Q: The target is a CoA-binding protein from the FCB group.

Target sequence: MEIQQAITTFLSAPAFAVAGASKNRSKYGNKILRCYLQNGRTAFPINPGCSDVEGHKCYTSISALPEPIESLSIITSPDVTARVVEEAIKSCVRNIWMQPGATHAGAIQRAEDAGLNVISGGPCVLVVLGYQEEA

Starting minibinder: QIIIYVYKNLEEESEETLEKLREEVEKYLEEIDFEKIENGELRIKDFEVNGKRFRARILLAYDEIGEGERKEIANVRFRRIN

Co-folded model of the target and the binder:
Amino acid sequence: MEIQQAITTFLSAPAFAVAGASKNRSKYGNKILRCYLQNGRTAFPINPGCSDVEGHKCYTSISALPEPIESLSIITSPDVTARVVEEAIKSCVRNIWMQPGATHAGAIQRAEDAGLNVISGGPCVLVVLGYQEEA
Amino acid sequence: QIIIYVYKNLEEESEETLEKLREEVEKYLEEIDFEKIENGELRIKDFEVNGKRFRARILLAYDEIGEGERKEIANVRFRRIN
Repeated sequence: MEIQQAITTFLSAPAFAVAGASKNRSKYGNKILRCYLQNGRTAFPINPGCSDVEGHKCYTSISALPEPIESLSIITSPDVTARVVEEAIKSCVRNIWMQPGATHAGAIQRAEDAGLNVISGGPCVLVVLGYQEEA
Repeated sequence: QIIIYVYKNLEEESEETLEKLREEVEKYLEEIDFEKIENGELRIKDFEVNGKRFRARILLAYDEIGEGERKEIANVRFRRIN
């Protein structure tokens, strides 16, 4: 039950950021951006190595985002997750969702100690929002 | 032990029906060899409970937290199809 409340809180934000976004449609960083867009949500891809993802400007970092973002999806390797979380703690981010494969135990502890709402350990936004690959 | 997340879009269903659905999906998941799945593999499986048919979209994943032990995970979303 606590996880459902955490998810509800995360998804209540007016806009989202996707750290680990990808131009490659077979990668989850792409699918997660498309998932938000299919559901009529505003989402900003973050990847220092890309200029755009799915026709949307791609940003280099949380601090480069065009508006304050409270809910952040993380789809990175665990070491990168730890660095992204340190940046998130210093920003307007209040909610973090680490997708399966992006989990970092130290980062979870850091985010929770800083008072952030953290979703980790298995929940996948693609299932929660009903992502359709062919939509 | 598989960690199972079930997401509601079955608000019209009784608690009895939801409990039986969870039991059925748990039985299905026990048959899965997580050593042989791709992380993020989608399965579609239909269940019948109390004369009603449901389609589950099941995302199978694993996550490693710490010392090489991995957690086996299923994210399940049901919809009624009859």

A: All structures and binding outcomes here are computed predictions, and none is a measurement.

Q: What comes of isoleucine in place of the binder's Leu59, with phenylalanine in place of Asp63?

A: The variant scores far below the start, which remains the current lead. Leu59 rests against target Cys124 and Val127, while Asp63 hydrogen-bonds to target Thr103 and the Gly101 backbone. The variant has no reliable placement. Phenylalanine cannot supply those bonds, a plausible cause, though the swaps are not separated.

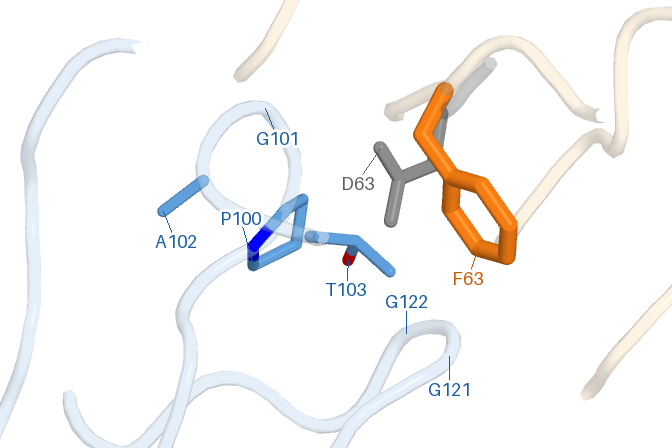
Phenylalanine in place of Asp63, overlaid on the earlier pose, with the old side chain gray, the new one orange, and target residues including Gly101 and Thr103 blue. Each close-up shows one of several predicted models, with close polar atoms joined by dashes; a bond that most other predictions lack is treated as absent in the text.

Q: And glutamine in place of Asn39?

A: This is a better predicted binder and becomes the current lead. Asn39, in a binder loop, has no steady target contact, whereas glutamine meets target Tyr28. Its extra methylene probably provides the reach.

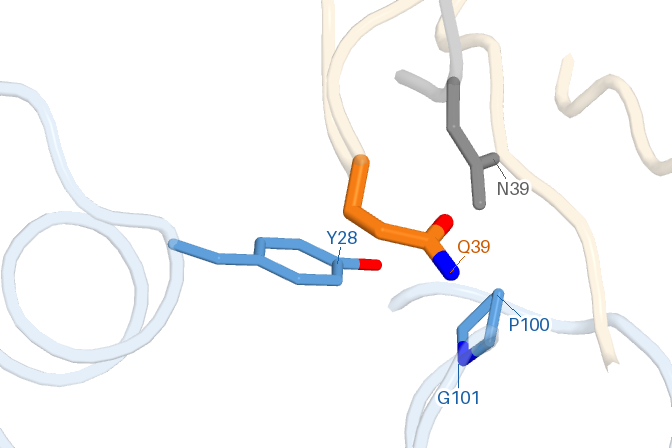
Glutamine in place of Asn39, with target Tyr28, Pro100 and Gly101.

Q: What about proline in place of Val76?

A: It is predicted to impair binding severely. Val76 only grazes target Val127, yet the variant cannot be placed with confidence. Proline lacks a backbone amide hydrogen and may distort the binder's fourth strand, where neighbouring Asn75 and Arg77 bond to the target.

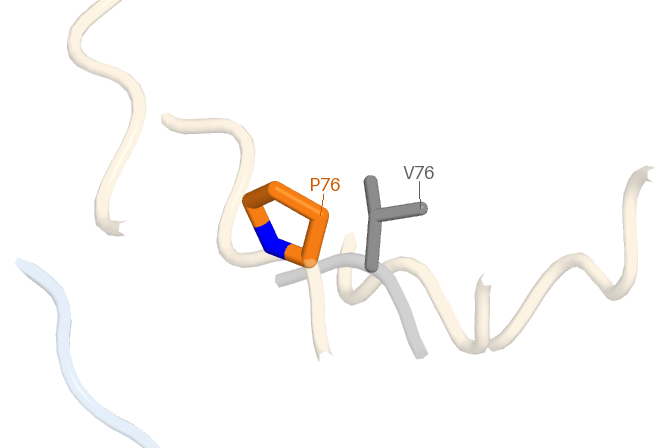
Proline in place of Val76, with no target residue near enough to draw.

Q: Suppose we combine histidine in place of Val6, glutamate in place of Asp63 and phenylalanine in place of Asn75?

A: That scores far below the current lead. Val6 has no consistent contact, but Asp63 bonds to target Gly101 and Thr103, and Asn75 to the backbone of target Gly122 and Cys124. No dependable complex emerges. Lengthening one polar side chain and removing the other's amide could upset both sites, although no single swap can be blamed.

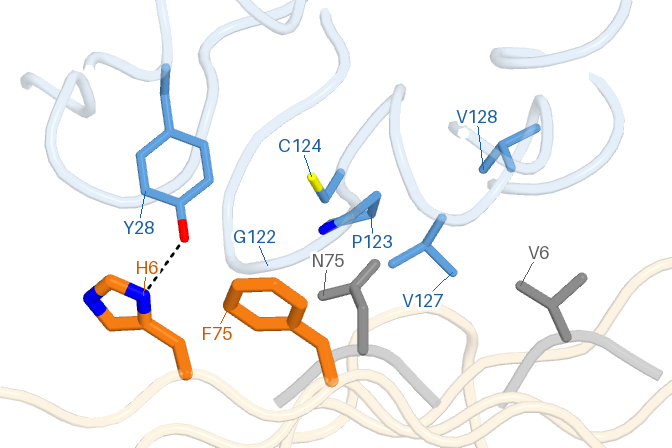
Phenylalanine in place of Asn75 and histidine in place of Val6, with target Gly122, Cys124 and Val127.

Q: How does leucine in place of Arg57 fare?

A: It is predicted to improve binding greatly and is carried forward. Arginine, on the third strand, hydrogen-bonds to the backbone of target Tyr131; leucine just brushes target Leu126, Val127 and Tyr131. Binder Leu42 now settles against target Leu126 and Tyr131, while binder Leu59 leaves target Leu126 and Val127. A smaller, uncharged residue may let this hydrophobic patch fit more snugly.

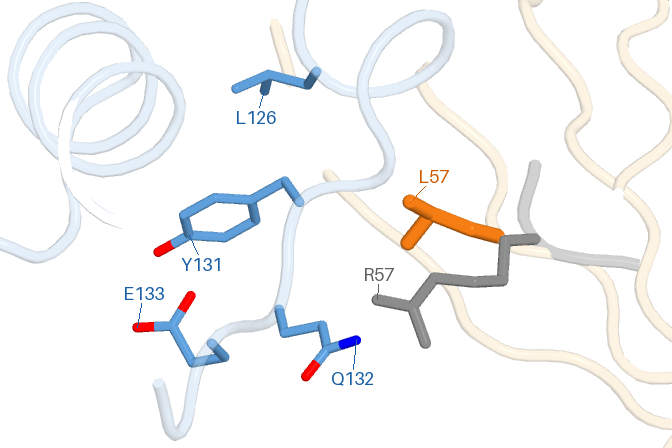
Leucine in place of Arg57, with target Leu126, Tyr131 and Glu133.

Q: What does proline in place of Glu72 do?

A: It makes a much poorer predicted binder. Neither residue steadily touches the target. Some contacts appear elsewhere, but binder Ile73 loses target Pro100, and binder Arg77 loses its bond to the target's Val127 backbone. As at position 76, proline may disturb the fourth strand.

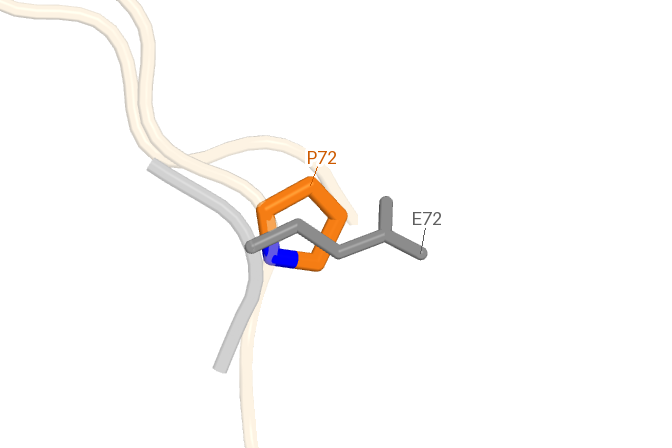
Proline in place of Glu72, with no target residue within drawing range.

Q: And isoleucine in place of Leu42, with serine in place of Ala61?

A: The pair scores above the current lead, and both are kept. On the second strand, position 42 retains target Tyr131 and trades target Leu126 for Lys31. Serine, like alanine, lies against target Pro100. New hydrogen bonds link the binder's Gly40 backbone to target Lys31, and its Tyr62 backbone to that of target Gly101. These may explain the gain, which cannot be assigned to either swap.

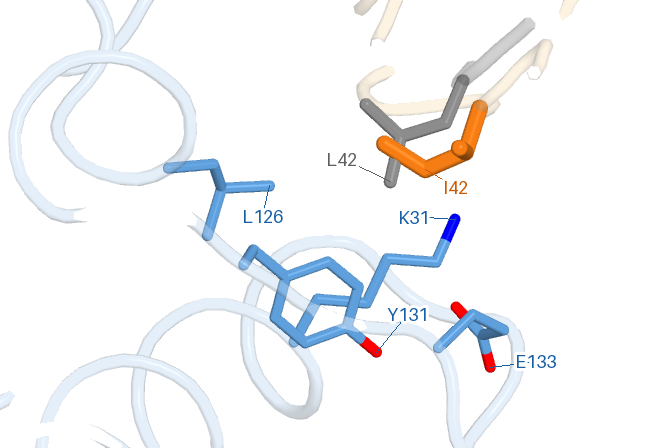
Isoleucine in place of Leu42, with target Lys31, Leu126 and Tyr131.

Q: What happens with tyrosine in place of Leu57?

A: The variant falls far below the current lead. Leucine's packing against target Tyr131 gives way to a hydrogen bond with that residue's backbone, and binder Gly40 loses its bond to target Lys31. Arginine makes the same kind of bond at 57 and also trails leucine, suggesting that compact nonpolar fit matters more here.

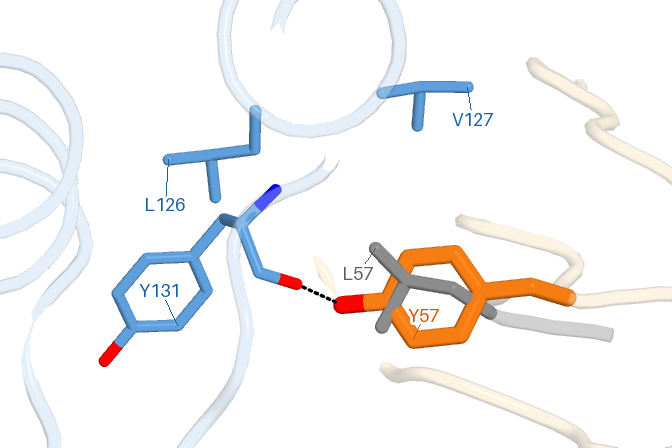
Tyrosine in place of Leu57, with target Leu126, Val127 and Tyr131.

Q: How about aspartate in place of Leu57, plus phenylalanine in place of Asp63?

A: Together they are predicted to impair binding sharply. Leu57 contacts target Tyr131 and Asp63 bonds to target Gly101 and Thr103, but the variant's position is too uncertain to read contacts from. Putting charge beside a hydrophobic patch and removing a polar anchor could both contribute.

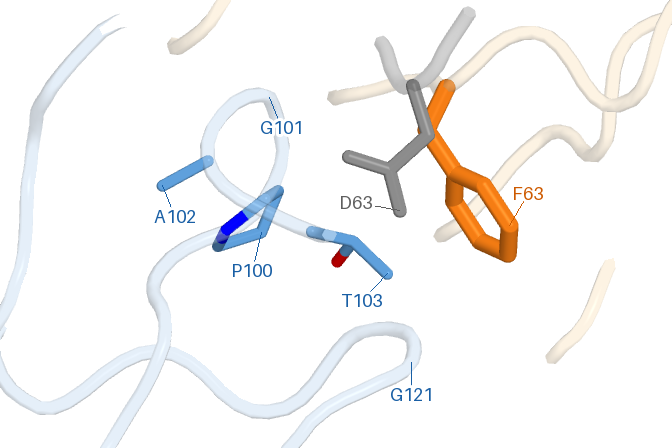
Phenylalanine in place of Asp63, with target Pro100, Gly101 and Thr103.

Q: What about alanine in place of Gly40?

A: It is a far poorer predicted binder. Alanine touches target Tyr28, but glycine's backbone bond to target Lys31 goes, as does the bond between binder Tyr62 and target Gly101. Even a methyl group may be too much at this point in the second strand.

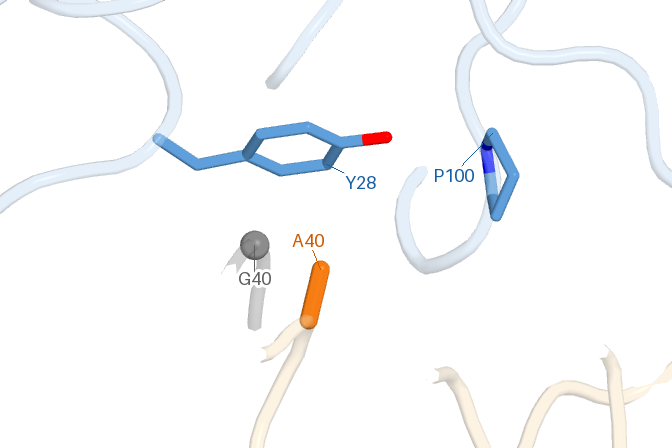
Alanine in place of Gly40, with target Tyr28 and Pro100.

Q: And serine in place of Gly40?

A: This also scores far below the current lead. Serine likewise meets target Tyr28 instead of bonding to target Lys31, which binder Ile42 loses too. Both results suggest that the position needs glycine's small size or backbone freedom.

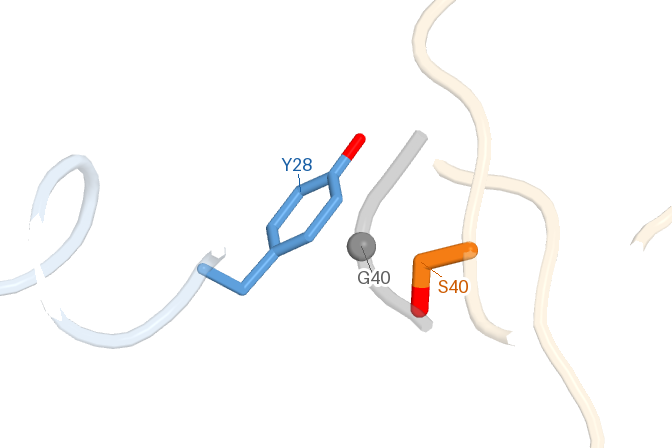
Serine in place of Gly40, with target Tyr28.

Q: What follows from valine in place of Ile42, isoleucine in place of Leu59 and threonine in place of Ala74?

A: They are predicted to improve binding, and all three enter the current lead. Position 42 still contacts target Lys31 and Tyr131, position 59 keeps target Tyr28, Cys124 and Leu126, and position 74 still has no steady partner. Binder Gly40 even loses its bond to target Lys31, so that bond seems dispensable, and the contacts do not explain the gain. Ile59's presence here hints that Phe63 is the problem in their earlier pairing.

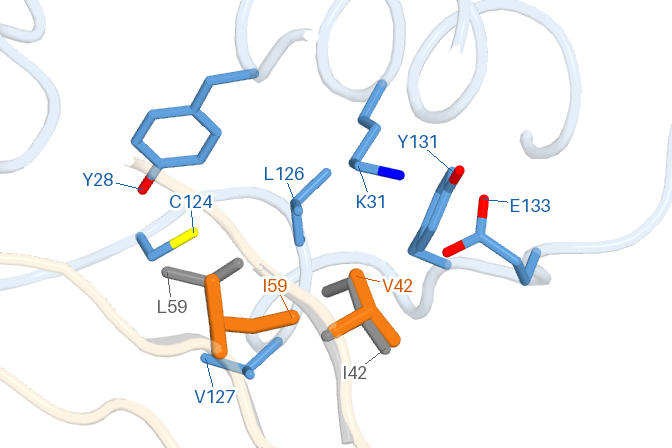
Isoleucine in place of Leu59 and valine in place of Ile42, with target Tyr28, Lys31, Cys124, Leu126 and Tyr131.

Q: How does phenylalanine in place of Ser61 turn out?

A: The result is a much poorer predicted binder. Serine sits against target Pro100, as alanine does, while phenylalanine yields no trustworthy arrangement. There is probably too little room for a ring between the third strand and this target loop.

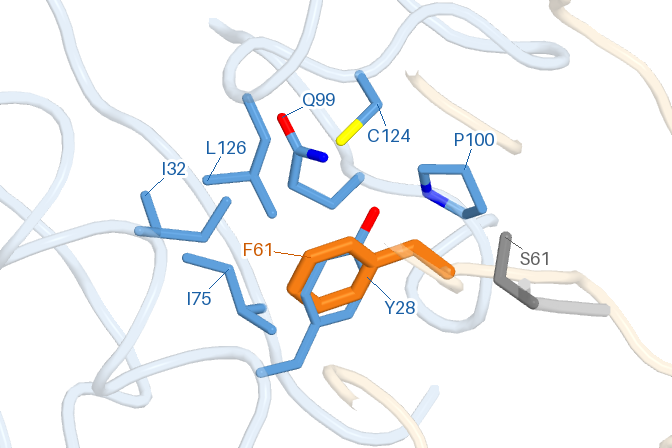
Phenylalanine in place of Ser61, overlaid on the earlier pose, with target Tyr28, Pro100 and Cys124.

Q: And aspartate in place of Glu38?

A: It scores about level with the current lead, so Glu38 stays. Glutamate forms a salt bridge from its loop to target Lys27, whereas the shorter aspartate makes no lasting contact. The bridge apparently adds little, as is common for charges exposed to water.

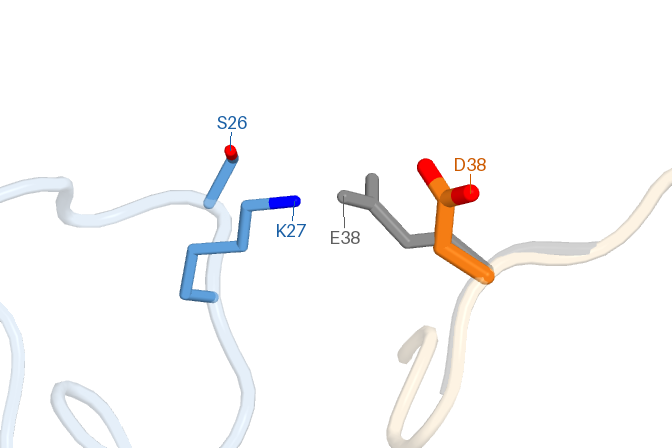
Aspartate in place of Glu38, with target Ser26 and Lys27.

Q: What does leucine in place of Ile73 give?

A: It is predicted to impair binding heavily. Ile73, on the fourth strand, nestles against target Pro100 and Gly122; with leucine, the binder finds no convincing placement. The two are isomers, so shape, or isoleucine's greater preference for strands, is the likely difference.

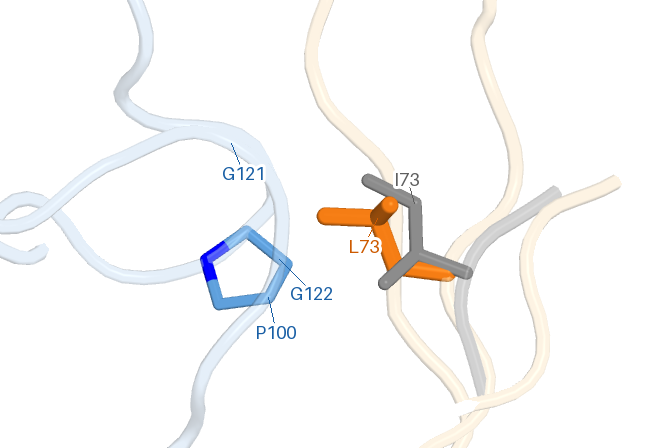
Leucine in place of Ile73, overlaid on the earlier pose, with target Pro100, Gly121 and Gly122.

Q: What about methionine in place of Ile4, glutamate in place of Gly40 and valine in place of Ile73?

A: This variant scores far below the current lead. Position 4, on the first strand, keeps target Gly122 and Pro123, and position 73 keeps target Pro100 and Gly122. Glutamate leans on target Tyr28, which glycine only skims. The binder shifts, its Val42 losing target Tyr131 and its Ser61 losing target Pro100. The earlier Gly40 swaps make glutamate a suspect, though its effect is not isolated.

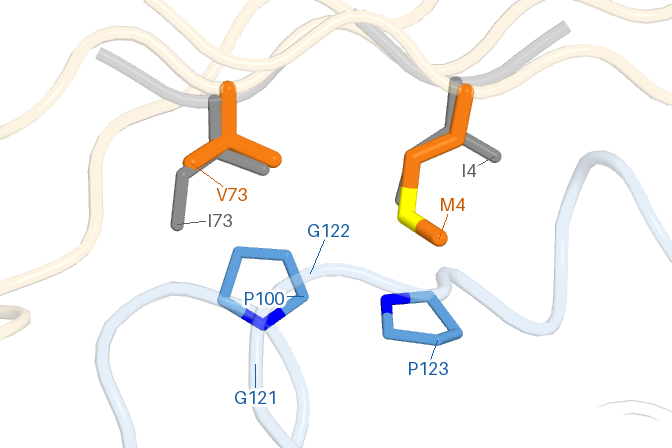
Methionine in place of Ile4 and valine in place of Ile73, with target Pro100, Gly122 and Pro123.

Q: And proline in place of Leu57, glycine in place of Asn75 and lysine in place of Arg77?

A: That is a far poorer predicted binder. In the current lead, Leu57 contacts target Val127 and Tyr131, Asn75 bonds to the backbone of target Gly122 and Cys124, and Arg77 to that of target Val127 and Val128. The variant has no credible docking. Proline and glycine can destabilize strands, and lysine offers fewer hydrogen-bond donors than arginine, so any could contribute.

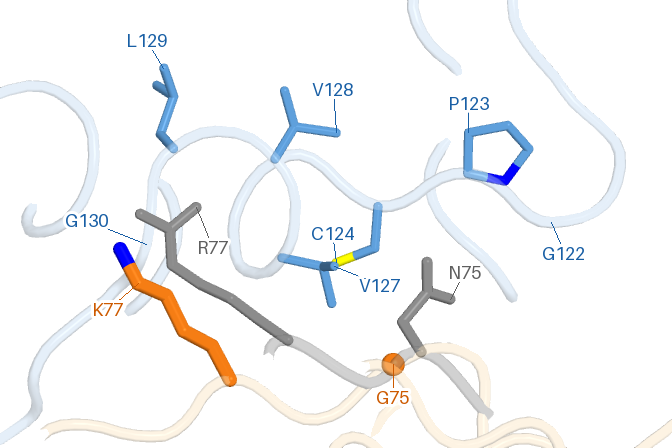
Lysine in place of Arg77 and glycine in place of Asn75, with target Gly122, Cys124, Val127 and Val128.

Q: How about isoleucine in place of Leu57, leucine in place of Ile59 and phenylalanine in place of Val76?

A: The combination is predicted to impair binding greatly. Position 57 exchanges target Tyr131 for Leu126, position 59 exchanges target Cys124 and Leu126 for Pro100, and position 76 loses its faint touch on target Val127. The binder moves, and its Ile4 and Val6 lose target contacts. Altered branching on the third strand may reseat the sheet, but Phe76 could also be responsible.

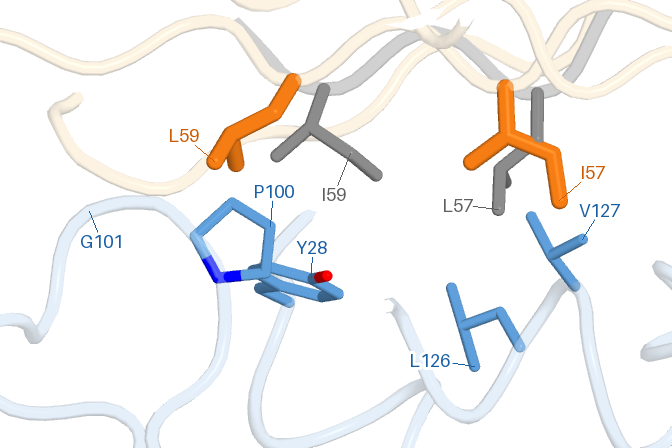
Leucine in place of Ile59 and isoleucine in place of Leu57, with the old binder overlaid on the new pose beside target Tyr28, Pro100, Leu126 and Val127.

Q: Which design is best overall?

A: The current lead, which scores far above the start and has a confidently predicted interface. It carries Gln39, Val42, Leu57, Ile59, Ser61 and Thr74.

Its sequence: QIIIYVYKNLEEESEETLEKLREEVEKYLEEIDFEKIEQGEVRIKDFEVNGKRFRALIILSYDEIGEGERKEITNVRFRRIN

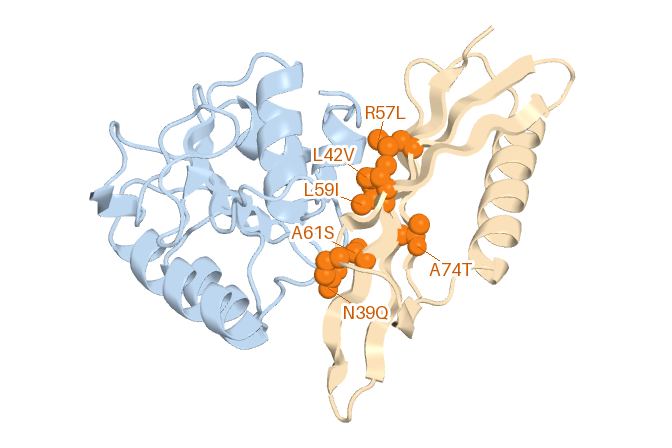
The whole final complex, with the target pale blue, the binder pale orange and side chains that differ from the start as orange spheres.

Q: What does this target want from a binder?

A: The predictions favor a sheet with compact hydrophobic side chains. Binder Val42, Leu57 and Ile59 cover the patch around target Tyr28, Leu126, Val127 and Tyr131, with Val6 alongside. Binder Ile4 and Ile73 meet the target loops at Pro100, Gly122 and Pro123. The predictions also favor keeping binder Asp63, Asn75 and Arg77, whose polar side chains bond to the target backbone, although these are only ever swapped in combinations.

In the binder, position 40 does best as glycine and position 61 as something small, while Glu38's salt bridge appears optional. The models argue against proline in the fourth strand, arginine or tyrosine at 57, and a ring at 61. Even a swap as mild as leucine in place of Ile73 is strongly disfavored.